# Substitutions in a minibinder against 8-oxo-dGTP diphosphatase

The target is 8-oxo-dGTP diphosphatase from Syntrophobacteraceae.

Target sequence: MEDRDRAKQVTAAILLRGREVFIAQRPPGDRLAFRWEFPGGTVEEGETPEACLKREMEEEFGIQVQVLSFFARSLYRYDHGLIDLQAYRVRWTGGRLQPRVHAAVAWVPISRLDRYDLAPADRPFVQKLRCELDTKRK

Starting binder sequence: QPIYLFPFEFRVPADDDDDDDDDDDEISISLTLALTSEELARYTPEELYEYFERILEKLIDDPEELEKALEKFMAALRAALQQ

Predicted structure:
Amino acid sequence: MEDRDRAKQVTAAILLRGREVFIAQRPPGDRLAFRWEFPGGTVEEGETPEACLKREMEEEFGIQVQVLSFFARSLYRYDHGLIDLQAYRVRWTGGRLQPRVHAAVAWVPISRLDRYDLAPADRPFVQKLRCELDTKRK
Amino acid sequence: QPIYLFPFEFRVPADDDDDDDDDDDEISISLTLALTSEELARYTPEELYEYFERILEKLIDDPEELEKALEKFMAALRAALQQ
Repeated sequence: MEDRDRAKQVTAAILLRGREVFIAQRPPGDRLAFRWEFPGGTVEEGETPEACLKREMEEEFGIQVQVLSFFARSLYRYDHGLIDLQAYRVRWTGGRLQPRVHAAVAWVPISRLDRYDLAPADRPFVQKLRCELDTKRK
Repeated sequence: QPIYLFPFEFRVPADDDDDDDDDDDEISISLTLALTSEELARYTPEELYEYFERILEKLIDDPEELEKALEKFMAALRAALQQ
């Protein structure tokens, strides 16, 4: 238990467009400023991770999404706390992309994700994305 | 508050790790930089130039494409500041 701080429950969106995935760059002044991430946010009390992700995508980008399925989980210890990052596949269903909090957004070929300075908790998702893309090529 | 968007689309060489059928072609990247009105008021144009130069130089290897993107950014920034 004592090495097992209460992990902050955080969501991430895996939003695909063909062979590209949506990522966003954290703003200046943030704890992980300028690191790229699969966007999402902290789950609030009484909120499911799916509801959280829908809310965060609308708040941060002005877009509506449908949560399709669980993608992967990353448990990572930062200096400021333990993060339980739960990624879900989503589909863009409405709204107009308007980044409201991030310094940048990008649609990036999955094959180039390792060129982006991703936040450490997000890095394990890259390999799974690459593996899924390779499987579909067969 | 208004959010100013600076969209870029640029081509980069296919990575050696790309195993697609036609990998000897360039690939396209869509990038949008975003600034709030507060950020535009807080930072000088020189600070914003250096900030976005640091972002773009990690993503654009070709110096001519990098310079074109930065010139496009500065023109859009100057237009936004005249508002």

All structures and outcomes here are model predictions, and none has been tested in the laboratory.

## The binder's strands and second helix

Step 1 changes binder leucine 5 to alanine and leucine 33 to glutamate, and is predicted to weaken binding relative to the starting design, the current lead. Leu5, on strand 1, rests against target Pro99, while Leu33, on strand 2, grazes target Ala103 and Ala104. The variant cannot be placed reliably on the target. Either the shortened side chain or a charge beside nonpolar residues could be responsible.

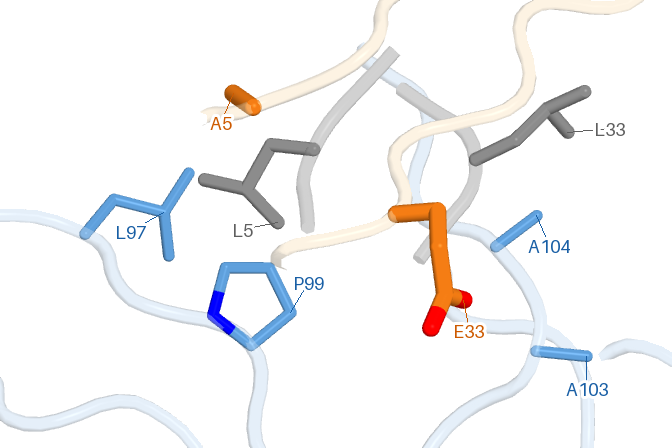
Leucine 5 to alanine and leucine 33 to glutamate near target Leu97, Pro99, Ala103 and Ala104, with old side chains in gray, new ones in orange and target residues in blue. Each close-up shows one of several predicted models, with close polar atoms joined by dashes; some don't hold up in repeat predictions, and the text doesn't count them.

Step 2, serine 28 to alanine with tyrosine 51 to leucine, leaves predicted binding about the same, and the lead stands. Position 28, on strand 2, stays marginally in touch with target Glu20 and Pro109. Leu51, on helix 2, meets target Phe34 as the tyrosine does, and binder Ile29 settles against target Pro109. The Phe34 contact apparently does not require an aromatic partner.

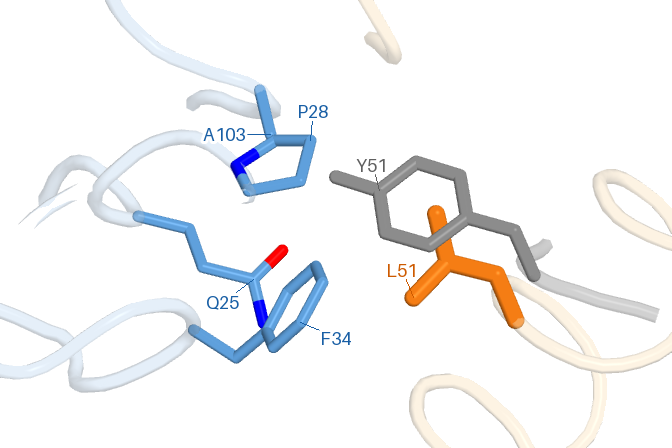
Tyrosine 51 to leucine, with target Gln25, Pro28, Phe34 and Ala103.

In step 3, leucine 5 to serine with isoleucine 29 to valine is computed to be unfavorable. In the lead, Ile29 on strand 2 only brushes target Trp107, Pro109, Arg112 and Tyr116. The variant has no dependable bound structure. As in step 1, a small residue replaces the leucine facing target Pro99, which casts suspicion on position 5 without isolating it.

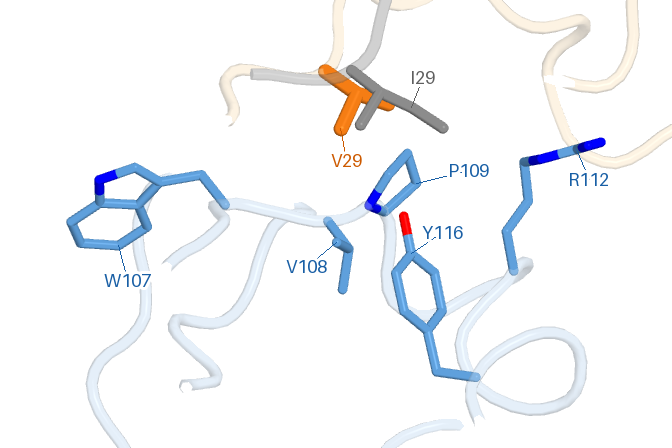
Isoleucine 29 to valine, with target Trp107, Val108, Pro109, Arg112 and Tyr116.

Step 4 makes a single substitution, leucine 59 to tyrosine, which is predicted to diminish binding. Leu59, on helix 2, lies against target Tyr116, and with tyrosine in its place the binder's position becomes uncertain. The larger, rigid ring may not fit there. The starting design remains the lead.

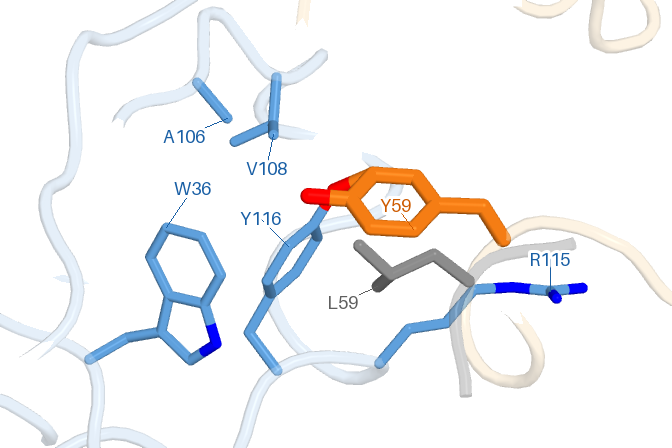
Leucine 59 to tyrosine, with target Trp36, Ala106, Val108, Arg115 and Tyr116.

## Strand 2 and the target's Phe34 patch

Step 5 combines serine 28 to threonine with tyrosine 51 to arginine and is predicted to boost binding. Thr28 remains as peripheral as the serine, and Arg51 preserves the contact with target Phe34. Elsewhere, binder Asp15 gains a salt bridge to target Arg112, and binder Ile55 reaches target Trp36. Threonine favors strand conformations, and arginine can lay its positive charge over an aromatic ring, so either might contribute. Both enter the current lead.

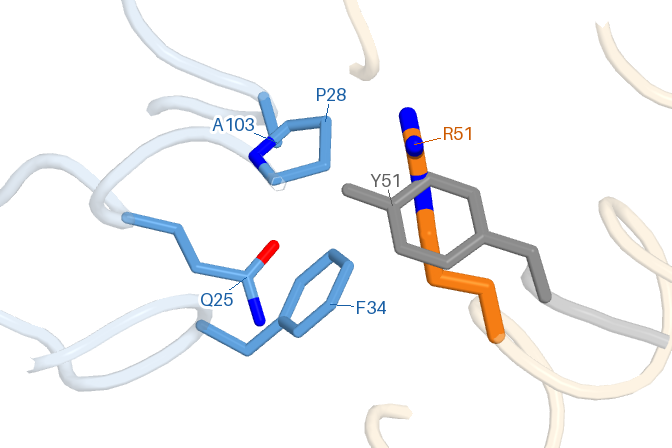
Tyrosine 51 to arginine, with target Gln25, Pro28, Phe34 and Ala103.

Changing threonine 28 to arginine and arginine 51 to phenylalanine in step 6 is computed to be unfavorable. Arg28 forms no salt bridge with nearby target Glu20, and Phe51 still meets target Phe34. Binder Thr32 gains contact with target Val105, but binder Ile55 loses target Trp36. That loss may matter, though the cost cannot be assigned to either substitution.

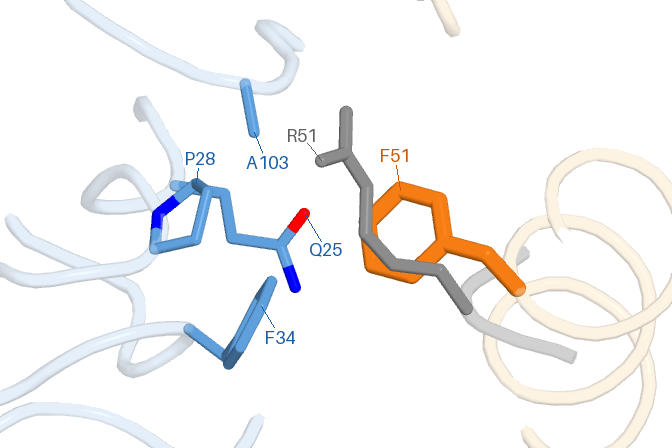
Arginine 51 to phenylalanine, with target Gln25, Pro28, Phe34 and Ala103.

## Around the target's Pro109, Pro28, Arg100 and Tyr116

Step 7, isoleucine 27 to methionine with leucine 59 to alanine, is predicted to strengthen binding. On strand 2, Met27 keeps target Pro109 and exchanges target Arg112 for Arg19. Leu59 touches target Tyr116 and makes a hydrogen bond to Arg112 through its backbone, whereas Ala59 only skims both. Target Arg112 gains a salt bridge to binder Asp61 and loses its bonds to binder Pro13 and Asp15, while binder Leu31 leaves target Trp36. A flexible methionine and a smaller residue at 59 may let the binder reseat itself. Both are carried forward.

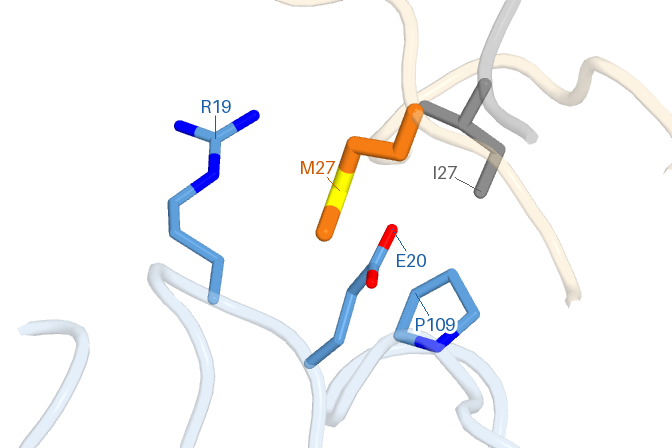
Isoleucine 27 to methionine, with the old binder laid onto the new pose and target Arg19, Glu20 and Pro109 drawn.

In step 8, glutamate 39 to arginine with isoleucine 55 to leucine is predicted to diminish binding. On helix 1, Arg39 comes closer to target Pro28 than the glutamate does and hydrogen-bonds to the backbone of target Val101. On helix 2, Leu55 retains target Trp36 but gives up Gln25. The branching of isoleucine may fit this site better, although the paired change leaves that unproven.

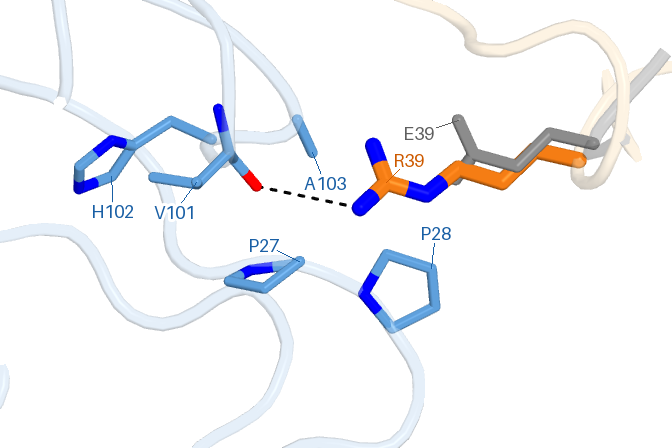
Glutamate 39 to arginine, with target Pro27, Pro28, Val101, His102 and Ala103.

Step 9 takes methionine 27 to phenylalanine and tyrosine 43 to proline, and the pair is computed to be unfavorable. Phe27 contacts target Arg19 and Pro109 just as methionine does. The loop residue Tyr43 lightly touches target Pro28, whereas Pro43 has no persistent contact, and binder Ile3 loses target Arg100. Proline may constrain the loop, or the ring at 27 may fit less well.

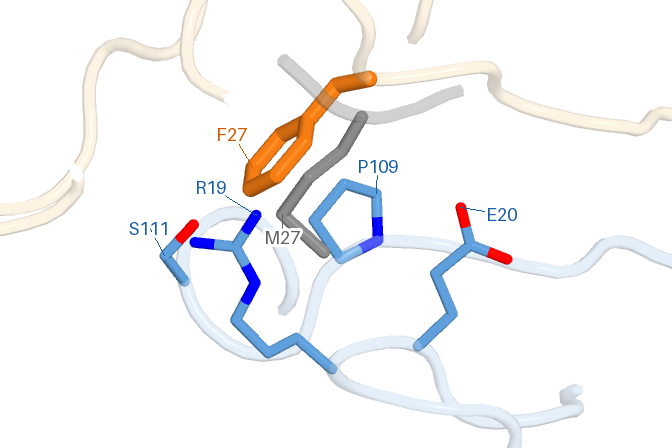
Methionine 27 to phenylalanine, with target Arg19, Glu20, Pro109 and Ser111.

Predicted binding is essentially unchanged in step 10, which changes isoleucine 3 to tyrosine and leucine 33 to phenylalanine. Tyr3, on strand 1, keeps the contact with target Arg100 and adds a hydrogen bond to its backbone. Phe33 sits more firmly against target Ala104 than leucine does. Both sites appear to have room for a ring, but the added contacts bring no net gain and neither substitution is kept.

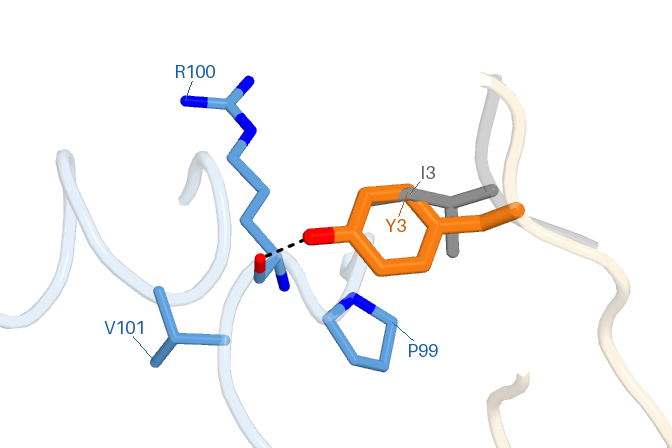
Isoleucine 3 to tyrosine, with target Pro99, Arg100 and Val101.

Step 11, lysine 58 to alanine, is computed to be neutral. Lys58, on helix 2, has only glancing contact with target Arg112, Arg115 and Tyr116, while Ala58 nestles against Tyr116. The lysine side chain seems dispensable, and the lead is unchanged.

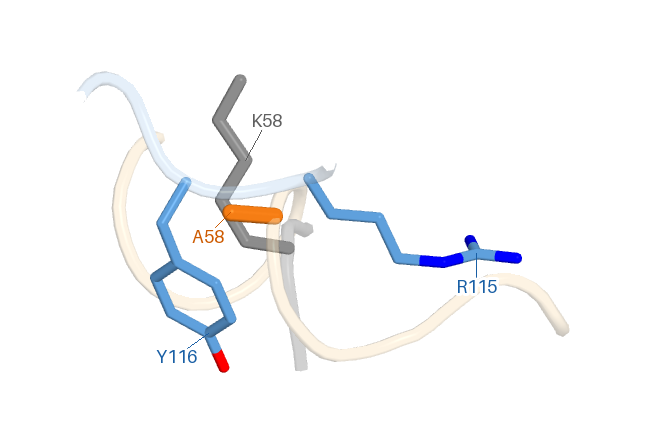
Lysine 58 to alanine, with target Arg115 and Tyr116.

## The acidic loop, the strands and binder position 51

In step 12, alanine 14 to aspartate with arginine 51 to serine is predicted to weaken binding sharply. Ala14, in the binder's acidic loop, just reaches target Arg19 and Ser111. Asp14 forms a salt bridge with Arg19, and binder Asp16 gains one with target Arg137. Ser51 still touches target Phe34, so the contacts do not explain the drop. Serine may cover the ring poorly, and exposed salt bridges from a loop often contribute little.

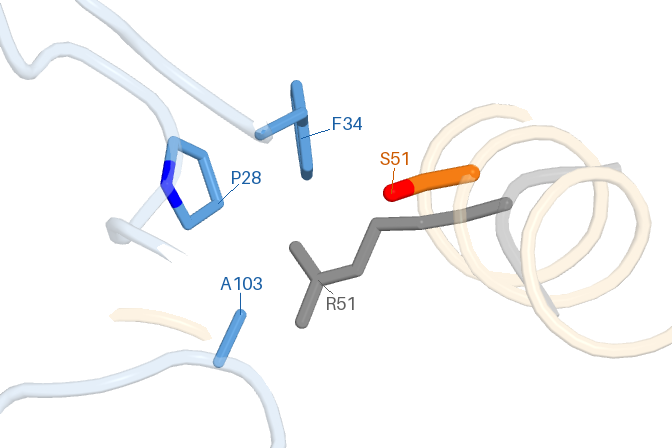
Arginine 51 to serine, with target Pro28, Phe34 and Ala103.

Step 13 changes only leucine 33 to serine and is computed to be unfavorable. Ser33 replaces light contact with target Ala103 and Ala104 by a hydrogen bond to the Ala103 backbone, and binder Leu31 gains contact with target Ala106. Together with the glutamate and phenylalanine variants, this suggests that position 33 needs hydrophobic bulk, perhaps partly to support the binder's own fold.

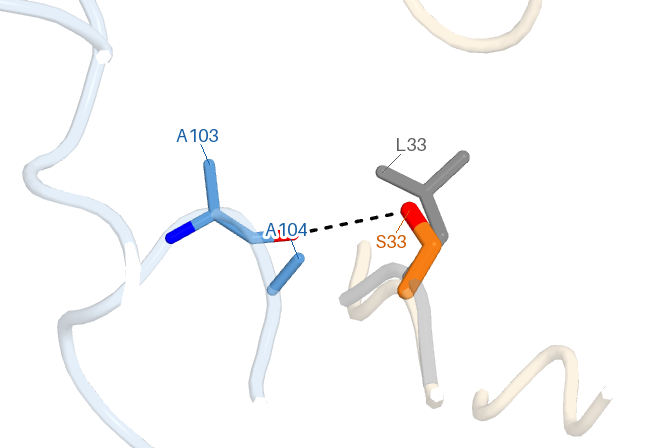
Leucine 33 to serine, with target Ala103 and Ala104.

Step 14 pairs isoleucine 29 to leucine with arginine 51 to glutamate and is predicted to diminish binding. Position 29 rests on target Pro109 before and after. Glu51 keeps target Phe34 and adds a hydrogen bond to target Gln25, so lost contacts are not the explanation. A negative charge is a poor partner for an aromatic face, and leucine favors strands less than isoleucine does; either could play a part.

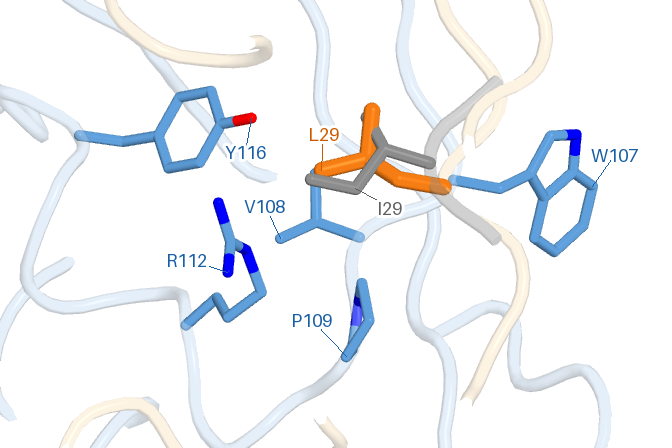
Isoleucine 29 to leucine, with target Trp107, Val108, Pro109, Arg112 and Tyr116.

For step 15, leucine 5 to methionine with methionine 27 to tryptophan is predicted to weaken binding. Met5 remains on target Pro99, and Trp27 on target Arg19 and Pro109, so the contacts offer no clear cause. As in step 9, an aromatic residue at 27 accompanies a loss, but again it is not the only substitution.

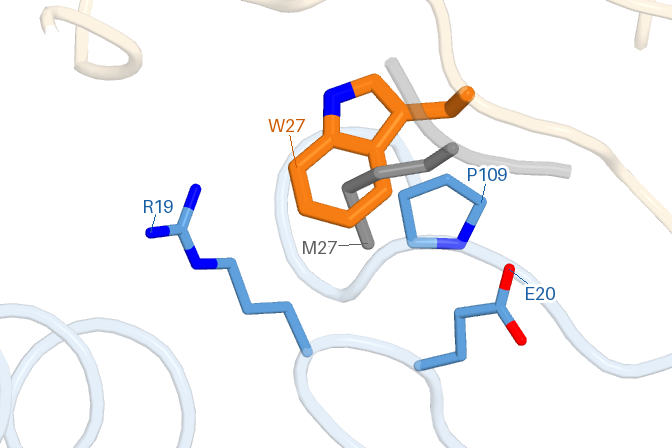
Methionine 27 to tryptophan, with target Arg19, Glu20 and Pro109.

## The target's Pro109 patch and the binder's second helix

Step 16 introduces isoleucine 29 to valine alone, which is predicted to boost binding and joins the current lead. Both side chains contact target Pro109, so any advantage in fit is subtle. Valine keeps the branching that suits a strand while taking less room. The result points to Ser5 as the likelier problem in step 3, although the surrounding sequence has since changed.

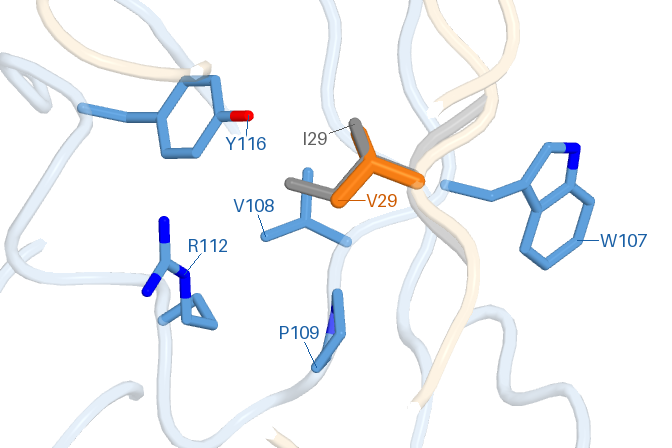
Isoleucine 29 to valine, with target Trp107, Val108, Pro109, Arg112 and Tyr116.

Step 17, leucine 5 to tyrosine with methionine 27 to glutamate, makes little difference to predicted binding and is not retained. Tyr5 keeps target Pro99, hydrogen-bonds to its backbone and extends to target Gln98. Glu27 stays on target Pro109 but trades Arg19 for a hydrogen bond to target Ser111, while binder Val29 slips off Pro109. These gains and losses may cancel.

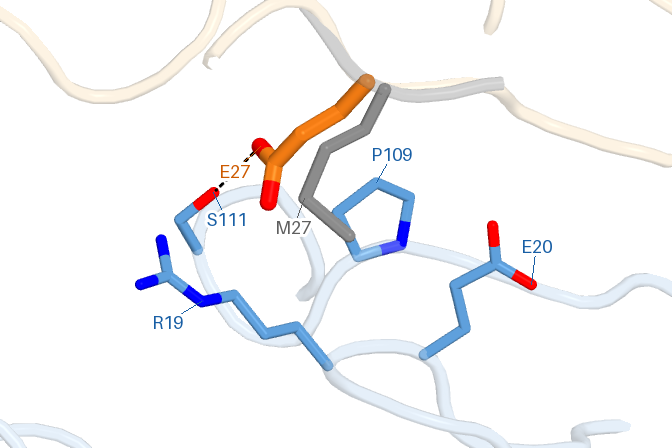
Methionine 27 to glutamate, with target Arg19, Glu20, Pro109 and Ser111.

In step 18, glutamate 46 to alanine is computed to be neutral, and the lead stands. Neither side chain at this helix 2 position makes lasting contact with the target, which is consistent with the outcome.

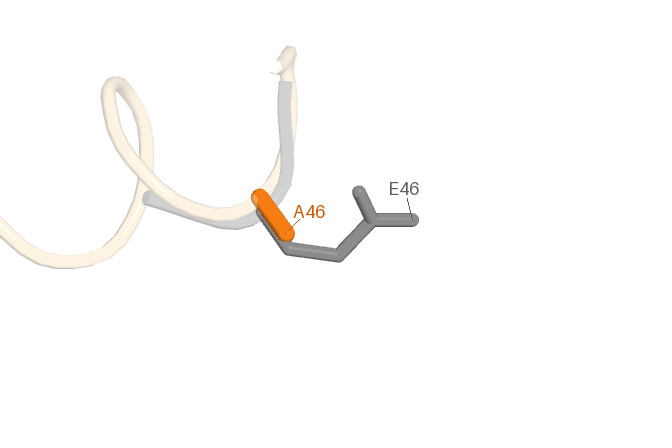
Glutamate 46 to alanine, with no target residue close enough to be drawn.

Step 19 changes threonine 28 to isoleucine and arginine 51 to glutamine, and is predicted to diminish binding substantially. Position 28 remains at the fringe of target Glu20, Trp107 and Pro109, and Gln51 still meets target Phe34. The contacts do not account for so large an effect. Every variant that removes Arg51 fares worse, which hints at a role for its charge or reach, but each also carries another substitution.

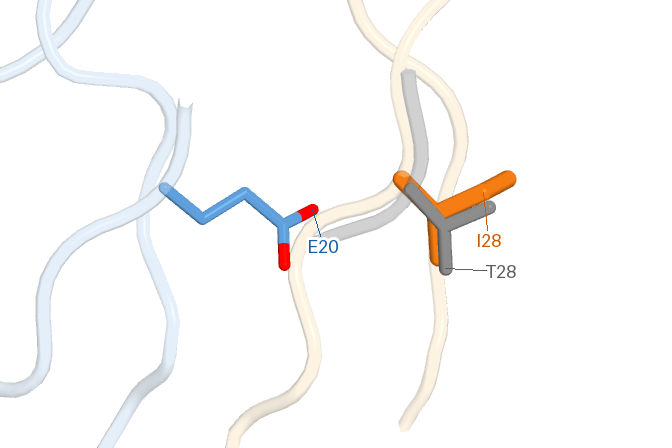
Threonine 28 to isoleucine, with target Glu20.

## The whole interface

The best design is the lead from step 16, which is predicted to bind far more strongly than the starting design. It carries isoleucine 27 to methionine, serine 28 to threonine, isoleucine 29 to valine, tyrosine 51 to arginine and leucine 59 to alanine.

Final binder sequence: QPIYLFPFEFRVPADDDDDDDDDDDEMTVSLTLALTSEELARYTPEELYERFERILEKAIDDPEELEKALEKFMAALRAALQQ

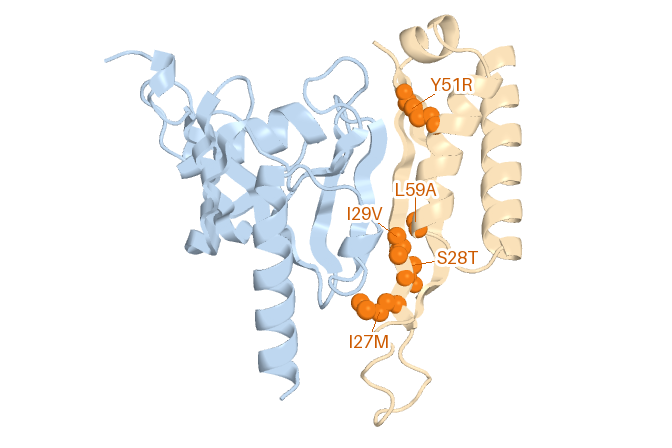
The whole final complex, with the target in pale blue, the binder in pale orange and the side chains that differ from the start as orange spheres.

The predictions favor a binder that pairs a strand with the target's own. In the confidently modelled final complex, binder Ser30, Thr32 and Ala34 make backbone hydrogen bonds to target Trp107, Val105 and Ala103, respectively. Binder Met27 and Val29 cover target Pro109, and binder Leu31 is back against target Trp36. On strand 1, binder Ile3, Leu5 and Val12 meet target Arg100, Pro99 and Arg112. Valine at 29 is the only gain traced to a single substitution. Position 33 favors a large hydrophobic side chain, and position 5 appears to need one of similar bulk.

On helix 2, the predictions favor arginine at 51 against target Phe34, alongside threonine at 28 on the strand, and isoleucine at 55 against target Gln25. Alanine at 59 is favored in combination with Met27, and the backbones of binder Lys58 and Ala59 hydrogen-bond to target Arg115 and Arg112. Acidic loop residues complement the target's arginines, with binder Asp25 pairing with Arg19, and Asp61 with Arg112 and Arg115.

The clearest substitutions to avoid are tyrosine at 59 and serine at 33. Evidence from paired changes also argues against small residues at 5, aromatic rings at 27 and replacing Arg51. An added hydrogen bond or salt bridge is not by itself a sign of stronger predicted binding to this target.